# Editing a nanobody against a Brachyspira HicB-like antitoxin

The target is a HicB-like antitoxin domain-containing protein from Brachyspira.

Target sequence: MKKNIETFVANIYKVKSGYNSTFYDFDGCVSAGKTLEETVNNSKVALQMHIDGMIEDGEKIPKASSLEKIIKETEDEPITRMLIEVKVSREKKKRIDITLDESLLKTIDNLSPNRSEFISLAAKNYISSYYK

Starting nanobody, numbered sequentially: AVQLQASGGGFVQPGGSLRLSCAASGFTFSSYYMGWFRQAPGKEREFVSYISRSGGSTLYADSVKGRFTISRDNSKNTVYLQMNSLRAEDTATYYCAKTKGAFVGSADEFVDYWGQGTQVTVSS

Folding the sequences together gives this model.
């Protein structure tokens, strides 16, 4: 089952300390590594965090630019380009304040490093059971 | 002028806790990702943690996962690092940094501005 997987181009550059990556479509989204493989892995992590942050802020995620456009508009020649898959949820997230039992919140924090994600999943699961 | 003032470092026993703060000024704080990096003498500066503009997304180096917690308060222009279960290997100068977007890796050239560091020393 394919869920909101989108692909964006990373420009990969060779530098003295290893490799750097940038994304044409995402200003400021970058990664670095000592090897190409490490840099590509880090680029996926960086892209996912960057997109998640844009969604939290209510920013629209751009459509991926074509490789032809990126080649034309990249002044510095990268050593290679890579297609990076990422999850893009186009559902908007809204920041809210809620009140929970202190013991429940402690349990959630012990089970998850991300309480918002935990609560969102629990709500989705409960809603699913509601519509049986 | 951009300023990032890190504080809260100190001398602590292994297993102890410290909370670092980084007060920011001279830029629109809520428009930037904020992160913590550290550097031990003779070593490269390394990634510790990153937090998204709103604070909803966080990232941690494997060496600190489960022990350190990053947070931010955009109303106070401050980013925090709660450090628990400290180990001798955590001894370093800790720096806060701002970037336009998410950054994963160890390359200094992608950081828009480095703050002054605060020393954390964990003595066994």
């Amino acid at each position: 089952m394919k869920k909101n997987i989108e692909t964006f181009v990373a420009n990969i550059y060779k530098v003295k300390s290893g490799y750097n990556s940038t994304f044409y479509d995402f200003d400021g989204c970058v990664s670095a590594g000592k090897t190409l493989e490490e840099t590509v892995n880090n680029s996926k992590v960086a892209l996912q965090m960057h997109i998640d942050g844009m969604i939290e802020d209510g920013e629209k995620i751009p459509k991926a630019s074509s490789l032809e456009k990126i080649i034309k508009e990249t002044e510095d020649e990268p050593i290679t380009r890579m297609l990076i898959e990422v999850k893009v949820s186009r559902e908007k997230k809204k920041r809210i304040d809620i009140t929970l039992d202190e013991s429940l919140l402690k349990t959630i924090d012990n089970l998850s490093p991300n309480r918002s994600e935990f609560i969102s999943l629990a709500a989705k699961n409960y809603i699913s059971s509601y519509y049986k | 002028a951009v300023q990032l003032q890190a504080s809260g470092g100190g001398f602590v026993q292994p297993g102890g806790s410290l909370r670092l703060s980084c007060a920011a000024s001279g830029f629109t704080f809520s428009s930037y990702y904020m992160g913590w990096f550290r550097q031990a003498p003779g070593k490269e500066r390394e990634f510790v943690s990153y937090i998204s503009r709103s604070g909803g997304s966080t990232l941690y180096a494997d060496s600190v996962k489960g022990r350190f917690t990053i947070s931010r308060d955009n109303s106070k222009n401050t980013v925090y690092l709660q450090m628990n279960s400290l180990r001798a290997e955590d001894t370093a100068t800790y720096y806060c940094a701002k970037t336009k977007g998410a950054f994963v890796g160890s390359a200094d050239e992608f950081v828009d501005y480095w703050g002054q560091g605060t020393q954390v020393t964990v003595s066994s």

All structures and binding effects described here are computed predictions, not laboratory measurements.

## Mutant 1

Problem: How does Ser57Gly + Ala102Ser affect recognition of the target?

Solution: Predicted recognition suffers greatly, so the start remains the running best. Glycine removes the binder hydroxyl that hydrogen-bonds to target Glu56. Serine adds polarity where binder Ala102 nestles against target Ala46, Met49 and His50. Either could explain why no reliable complex emerges.

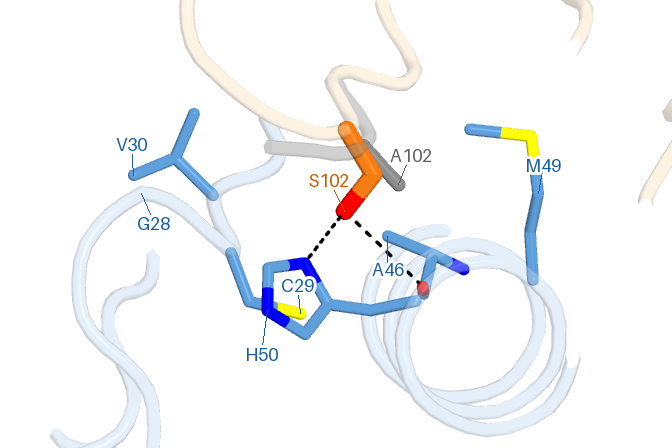
Ala102Ser, with the old side chain gray, the new orange, and target residues including Ala46, Met49 and His50 blue. Throughout, dashed lines are the polar contacts of just the one model drawn; only those that persist from model to model count as bonds in the text.

## Mutant 2

Problem: Does Ser52Ala + Gly101Pro + Phe103Tyr weaken or strengthen association?

Solution: It sharply weakens predicted association, leaving the binder's placement uncertain. Alanine cannot keep Ser52's hydrogen bond to target Glu56, and proline may distort the binder's CDR3 loop where it meets target Val30.

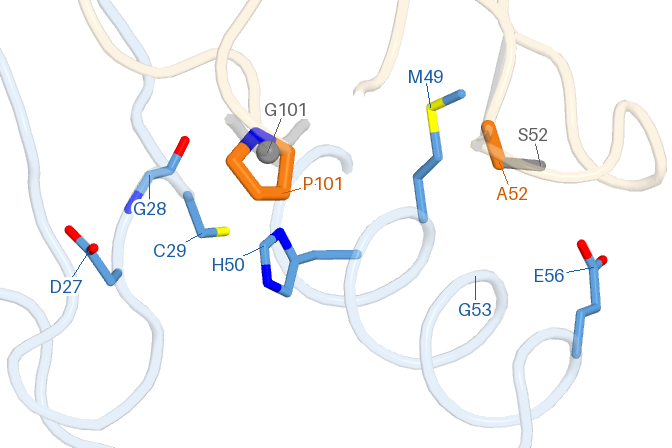
Gly101Pro and Ser52Ala on the earlier pose, with target Gly28, His50 and Glu56.

## Mutant 3

Problem: Where does Tyr33Leu + Ala102Tyr + Phe103Tyr land relative to the running best?

Solution: Far below it, with no dependable predicted arrangement. Leucine cannot supply Tyr33's hydrogen bond to the target's His50 backbone, and tyrosine is probably too large to replace binder Ala102.

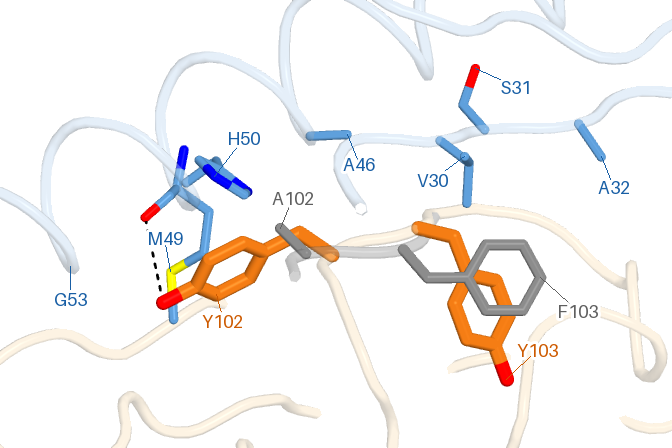
Ala102Tyr and Phe103Tyr with target Val30, Ser31, Met49 and His50.

## Mutant 4

Problem: Does Ser57Asn + Ala102Thr sacrifice binding strength?

Solution: Yes, much predicted strength is lost, and docking is uncertain. Asparagine may not reproduce serine's hydrogen bonding to target Glu56, while branched, polar threonine may crowd the target helix.

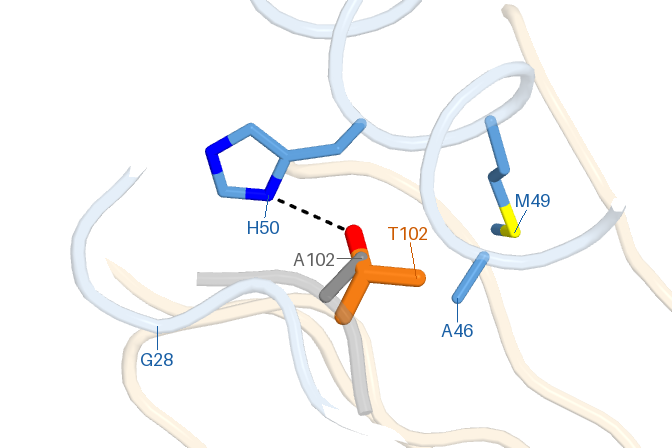
Ala102Thr with target Ala46, Met49 and His50.

## Mutant 5

Problem: What does Tyr33Thr + Arg53Val + Thr58Glu do to recognition?

Solution: Modelled recognition suffers badly, with no convincing complex. The binder gives up an aromatic ring against target Met49 and the arginine that forms salt bridges with target Asp57 and Glu59. Added negative charge may also be unwelcome near this acidic surface.

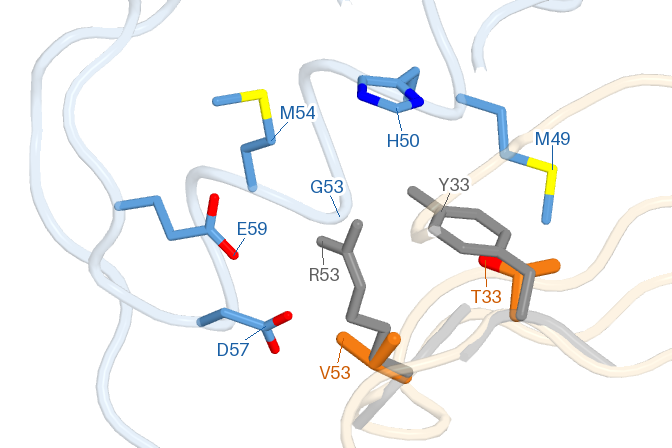
Arg53Val and Tyr33Thr on the earlier pose, with target Met49, Asp57 and Glu59.

## Mutant 6

Problem: Is association stronger or weaker with Arg53Asn + Gly101Trp?

Solution: It is predicted to be far weaker, with the geometry unresolved. Neutral asparagine cannot form arginine's salt bridges, and tryptophan may not fit where glycine skims target Gly28 and His50.

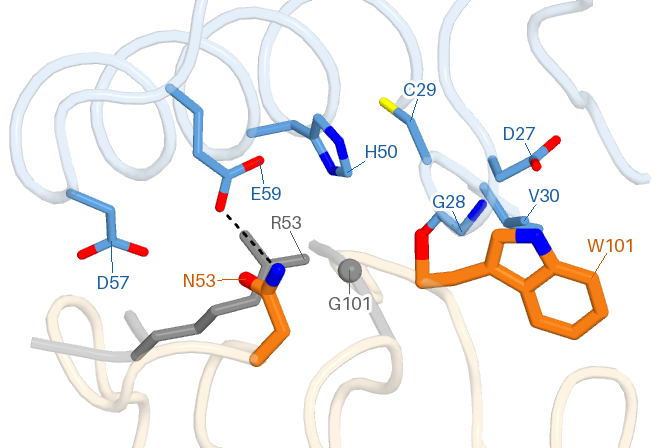
Gly101Trp and Arg53Asn with target Gly28, His50, Asp57 and Glu59.

## Mutant 7

Problem: How does Gly56Lys + Leu59Phe + Lys100Asn rank against the running best?

Solution: Far below it in the prediction, which cannot place the binder reliably. Phenylalanine may fit target Val45 and Met49 less well than leucine. Replacing binder Gly56 could also disturb its backbone hydrogen bond to target Glu56.

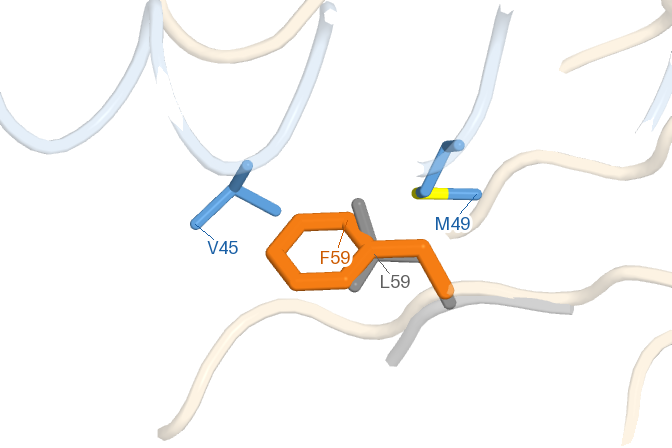
Leu59Phe with target Val45 and Met49.

## Mutant 8

Problem: Does Gly101Met + Ala102Gly + Phe110Ile cost binding strength?

Solution: Yes, expected strength falls steeply, and no clear binding mode remains. The binder loses Ala102's methyl against the target helix and Phe110's ring against target Asn20 and Val30, while methionine may crowd the loop.

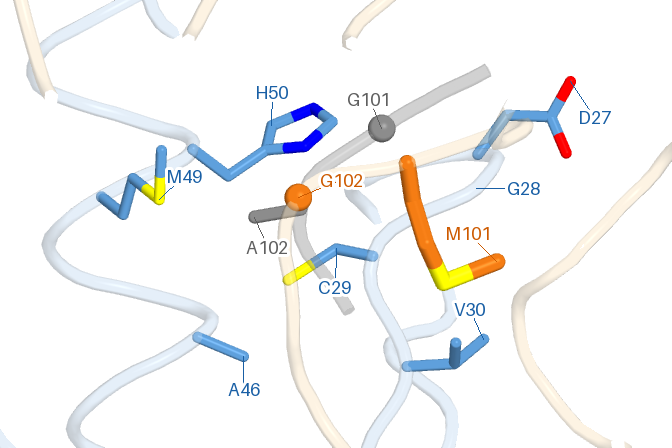
Ala102Gly and Gly101Met on the earlier pose, with target Gly28, Ala46 and His50.

## Mutant 9

Problem: How well is the target recognised after Ser57Tyr + Gly101Pro?

Solution: Far less well in the model, with no trustworthy placement. Tyrosine probably holds its hydroxyl too far out to replace serine's bond to target Glu56, and proline restricts a backbone that glycine leaves flexible.

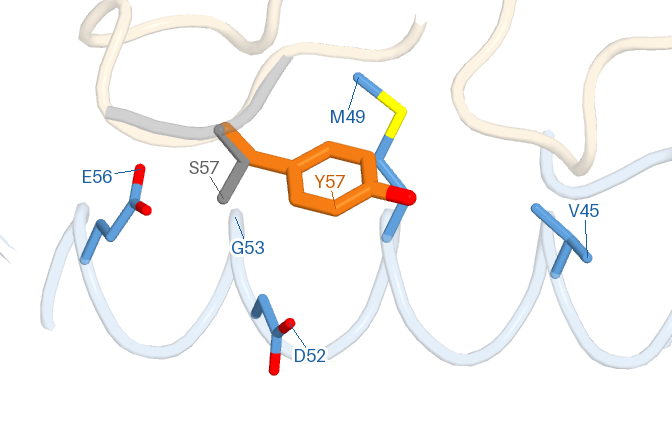
Ser57Tyr on the earlier pose, with target Met49, Asp52 and Glu56.

## Mutant 10

Problem: Does Arg53Tyr + Phe110Arg tighten or loosen association?

Solution: It greatly loosens predicted association and leaves the complex uncertain. Positive charge disappears beside target Asp57 and Glu59 and appears near nonpolar target Val30, plausibly a poor trade at both sites.

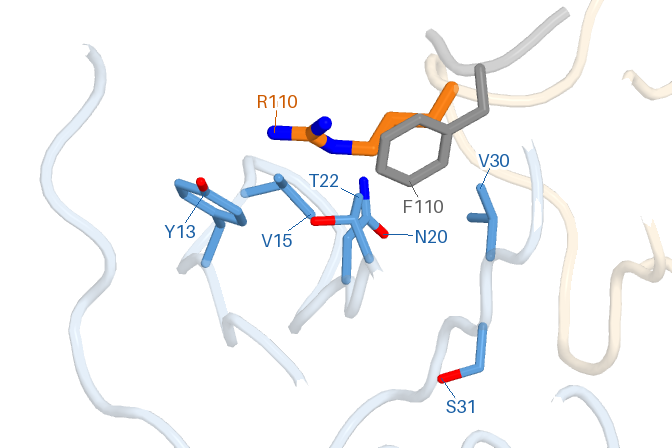
Phe110Arg with target Asn20, Thr22 and Val30.

## Mutant 11

Problem: Where does Gly56Met + Phe110Leu stand against the running best?

Solution: Above it in the prediction, replacing the start as the running best. Methionine rests against target Glu56, trading glycine's backbone hydrogen bond for packing. Leucine keeps phenylalanine's contacts with target Asn20 and Val30. The added packing may help, but neither edit is tested alone.

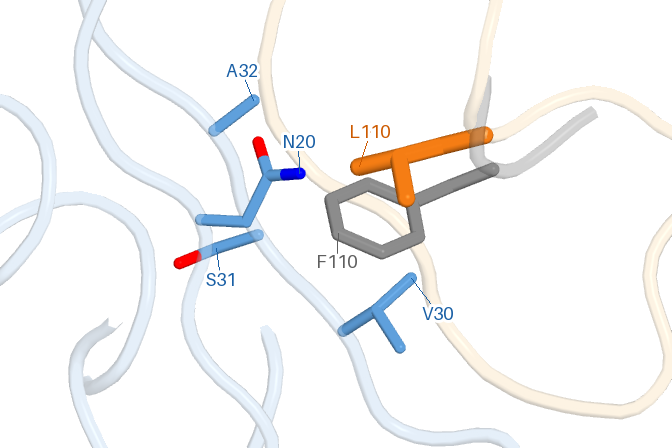
Phe110Leu with target Asn20 and Val30, the old binder overlaid on the new pose.

## Mutant 12

Problem: Does Tyr50Asn + Ser54Thr + Glu109Arg give up binding strength?

Solution: No, predicted strength improves, and all three edits join the running best. Binder Asn50 still contacts target Met49, and Thr54 keeps the hydrogen bond to target Glu56. Binder Glu109 only grazes the target beforehand, and Arg109 finds no steady partner.

Elsewhere, binder Gly101 gains a backbone hydrogen bond with target Gly28, while binder Val104 loses contact with target Val45. The benefit may be indirect, through loop seating or a charge better suited to this acidic site.

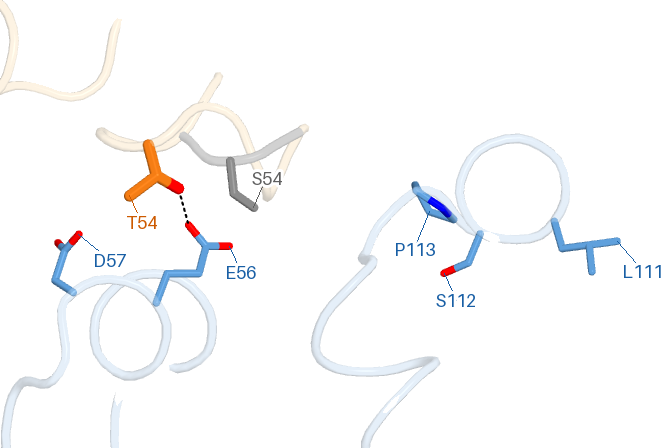
Ser54Thr with target Glu56 and Asp57.

## Mutant 13

Problem: What effect does Gly101Gln + Gly105Arg have on recognition?

Solution: Predicted recognition suffers severely, with no settled complex. These glycines flank the binder segment that pairs with the target's strand. Long side chains may disrupt that pairing and the new backbone bond to target Gly28.

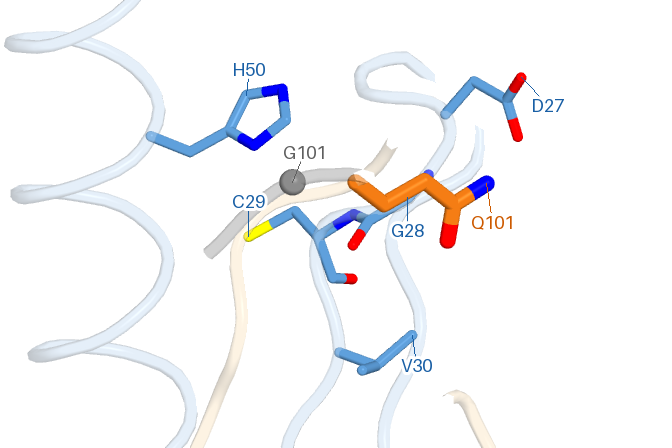
Gly101Gln on the earlier pose, with target Gly28, Val30 and His50.

## Mutant 14

Problem: Does Thr54Asp + Leu59Gly strengthen or weaken association?

Solution: It greatly weakens computed association, leaving the docking in doubt. Aspartate probably repels target Glu56, and glycine removes the binder's hydrophobic cover over target Val45 and Met49.

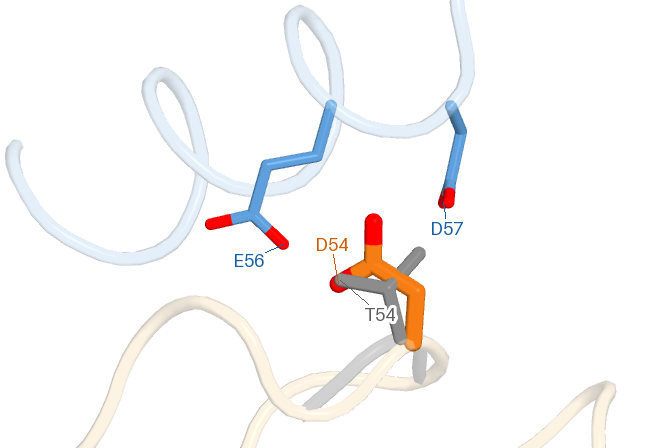
Thr54Asp on the earlier pose, with target Glu56 and Asp57.

## Mutant 15

Problem: How does Ser57Gly + Thr58Ala + Ala102Pro compare with the running best?

Solution: It falls far below, without a credible predicted complex. Proline lacks a backbone NH, so it probably disrupts Ala102's hydrogen bonding with target Val30 and His50. Glycine also removes a hydroxyl partner of target Glu56.

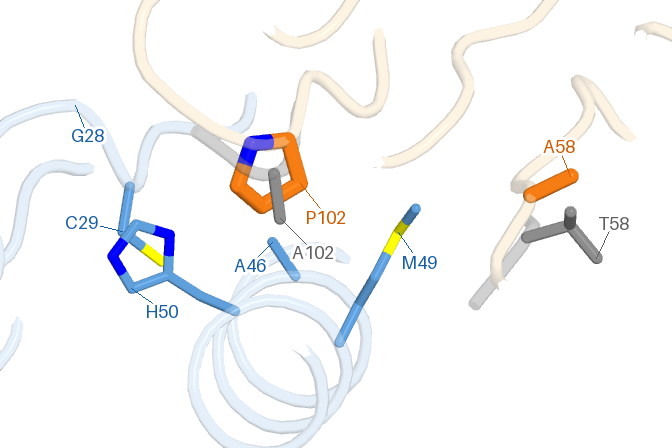
Ala102Pro and Thr58Ala with target Ala46, Met49 and His50.

## Mutant 16

Problem: Is binding strength sacrificed by Arg53Asn + Val104Thr + Ser106His?

Solution: Yes, the predicted loss is large. Binder Asn53 hydrogen-bonds to target Asp57 in place of the salt bridges. Thr104 keeps the backbone bond to target Ala32 and meets Ser31, but loses the bond to target Val30 and contact with Ala46. His106 stays peripheral, suggesting that the other edits matter more.

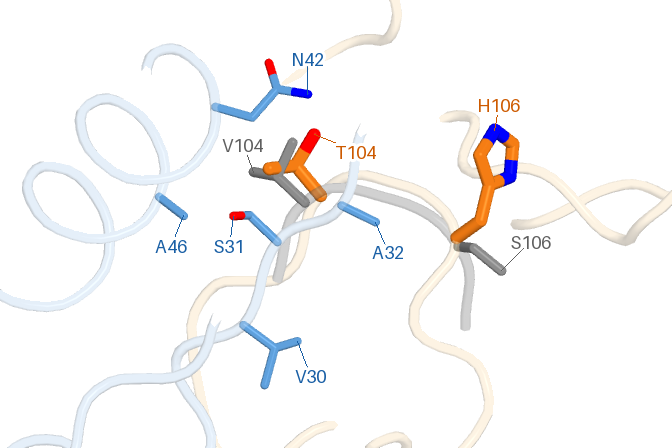
Val104Thr and Ser106His with target Val30, Ala32 and Asn42, the old binder overlaid on the new pose.

## Mutant 17

Problem: How does recognition respond to Ile51Leu + Ser52Met + Leu59Pro?

Solution: It suffers heavily in the model, and placement is unreliable. Methionine lacks serine's hydroxyl for target Glu56, while proline may deform the binder strand facing target Val45 and Met49.

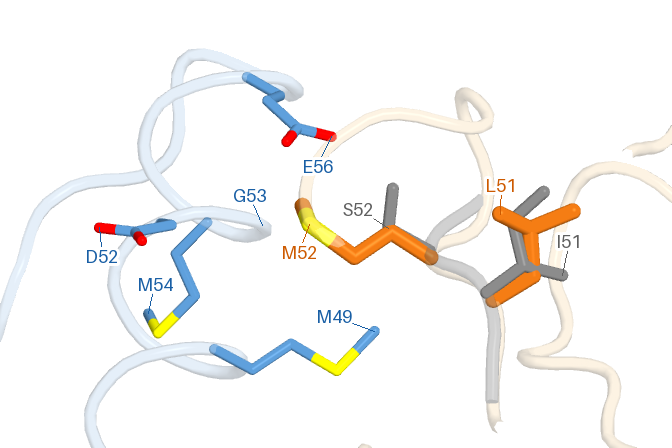
Ser52Met and Ile51Leu on the earlier pose, with target Met49 and Glu56.

## Mutant 18

Problem: Does Met56Gly + Leu110Phe weaken or strengthen association?

Solution: Neither: predicted association is about the same, and the running best stays. Glycine only brushes target Glu56, while phenylalanine contacts target Thr22 as well as Asn20 and Val30. This reverses mutant 11's edits, so their benefit may depend on the surrounding sequence.

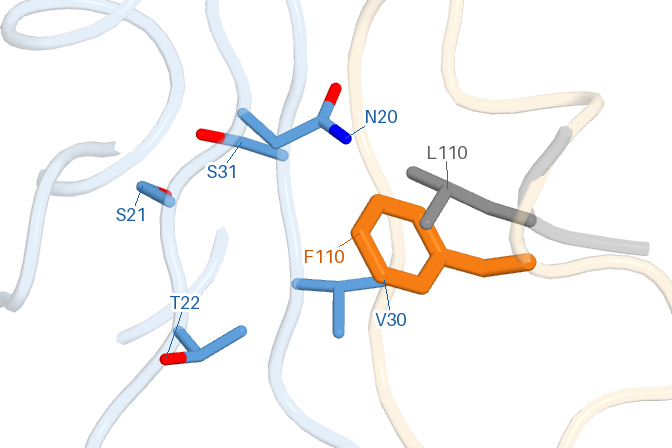
Leu110Phe with target Asn20, Thr22 and Val30, the old binder overlaid on the new pose.

## The final design and what the target favors

Mutant 12 is the overall best, carrying Tyr50Asn + Ser54Thr + Gly56Met + Glu109Arg + Phe110Leu. It is predicted to be far better than the start, with a confidently modelled interface.

Final sequence: AVQLQASGGGFVQPGGSLRLSCAASGFTFSSYYMGWFRQAPGKEREFVSNISRTGMSTLYADSVKGRFTISRDNSKNTVYLQMNSLRAEDTATYYCAKTKGAFVGSADRLVDYWGQGTQVTVSS

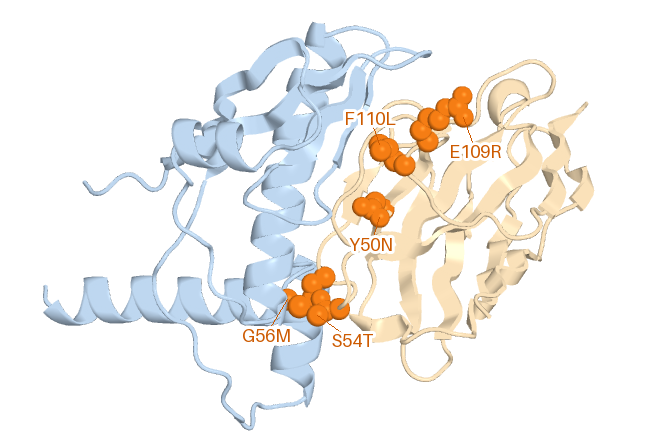
The final complex, with the target pale blue, the binder pale orange and side chains that differ from the start as orange spheres.

The predictions favor a CDR3 whose backbone pairs with target Gly28, Val30 and Ala32, using binder Gly101, small Ala102 and nonpolar Val104. Binder Phe103 and either leucine or phenylalanine at 110 cover target Val30, while binder Tyr33 and Leu59 provide hydrophobic surface for target Met49.

At the acidic patch, they favor small hydroxyl side chains at binder positions 52, 54 and 57 around target Glu56, and positively charged Arg53 facing target Asp57 and Glu59. Binder positions 50, 56 and 109 tolerate some change.

Because edits always come in groups, individual preferences are inferences. Still, the predictions disfavor every mutant that replaces binder Gly101, Ala102 or Leu59, removes the charge at 53, or gives up serine at 52 or 57.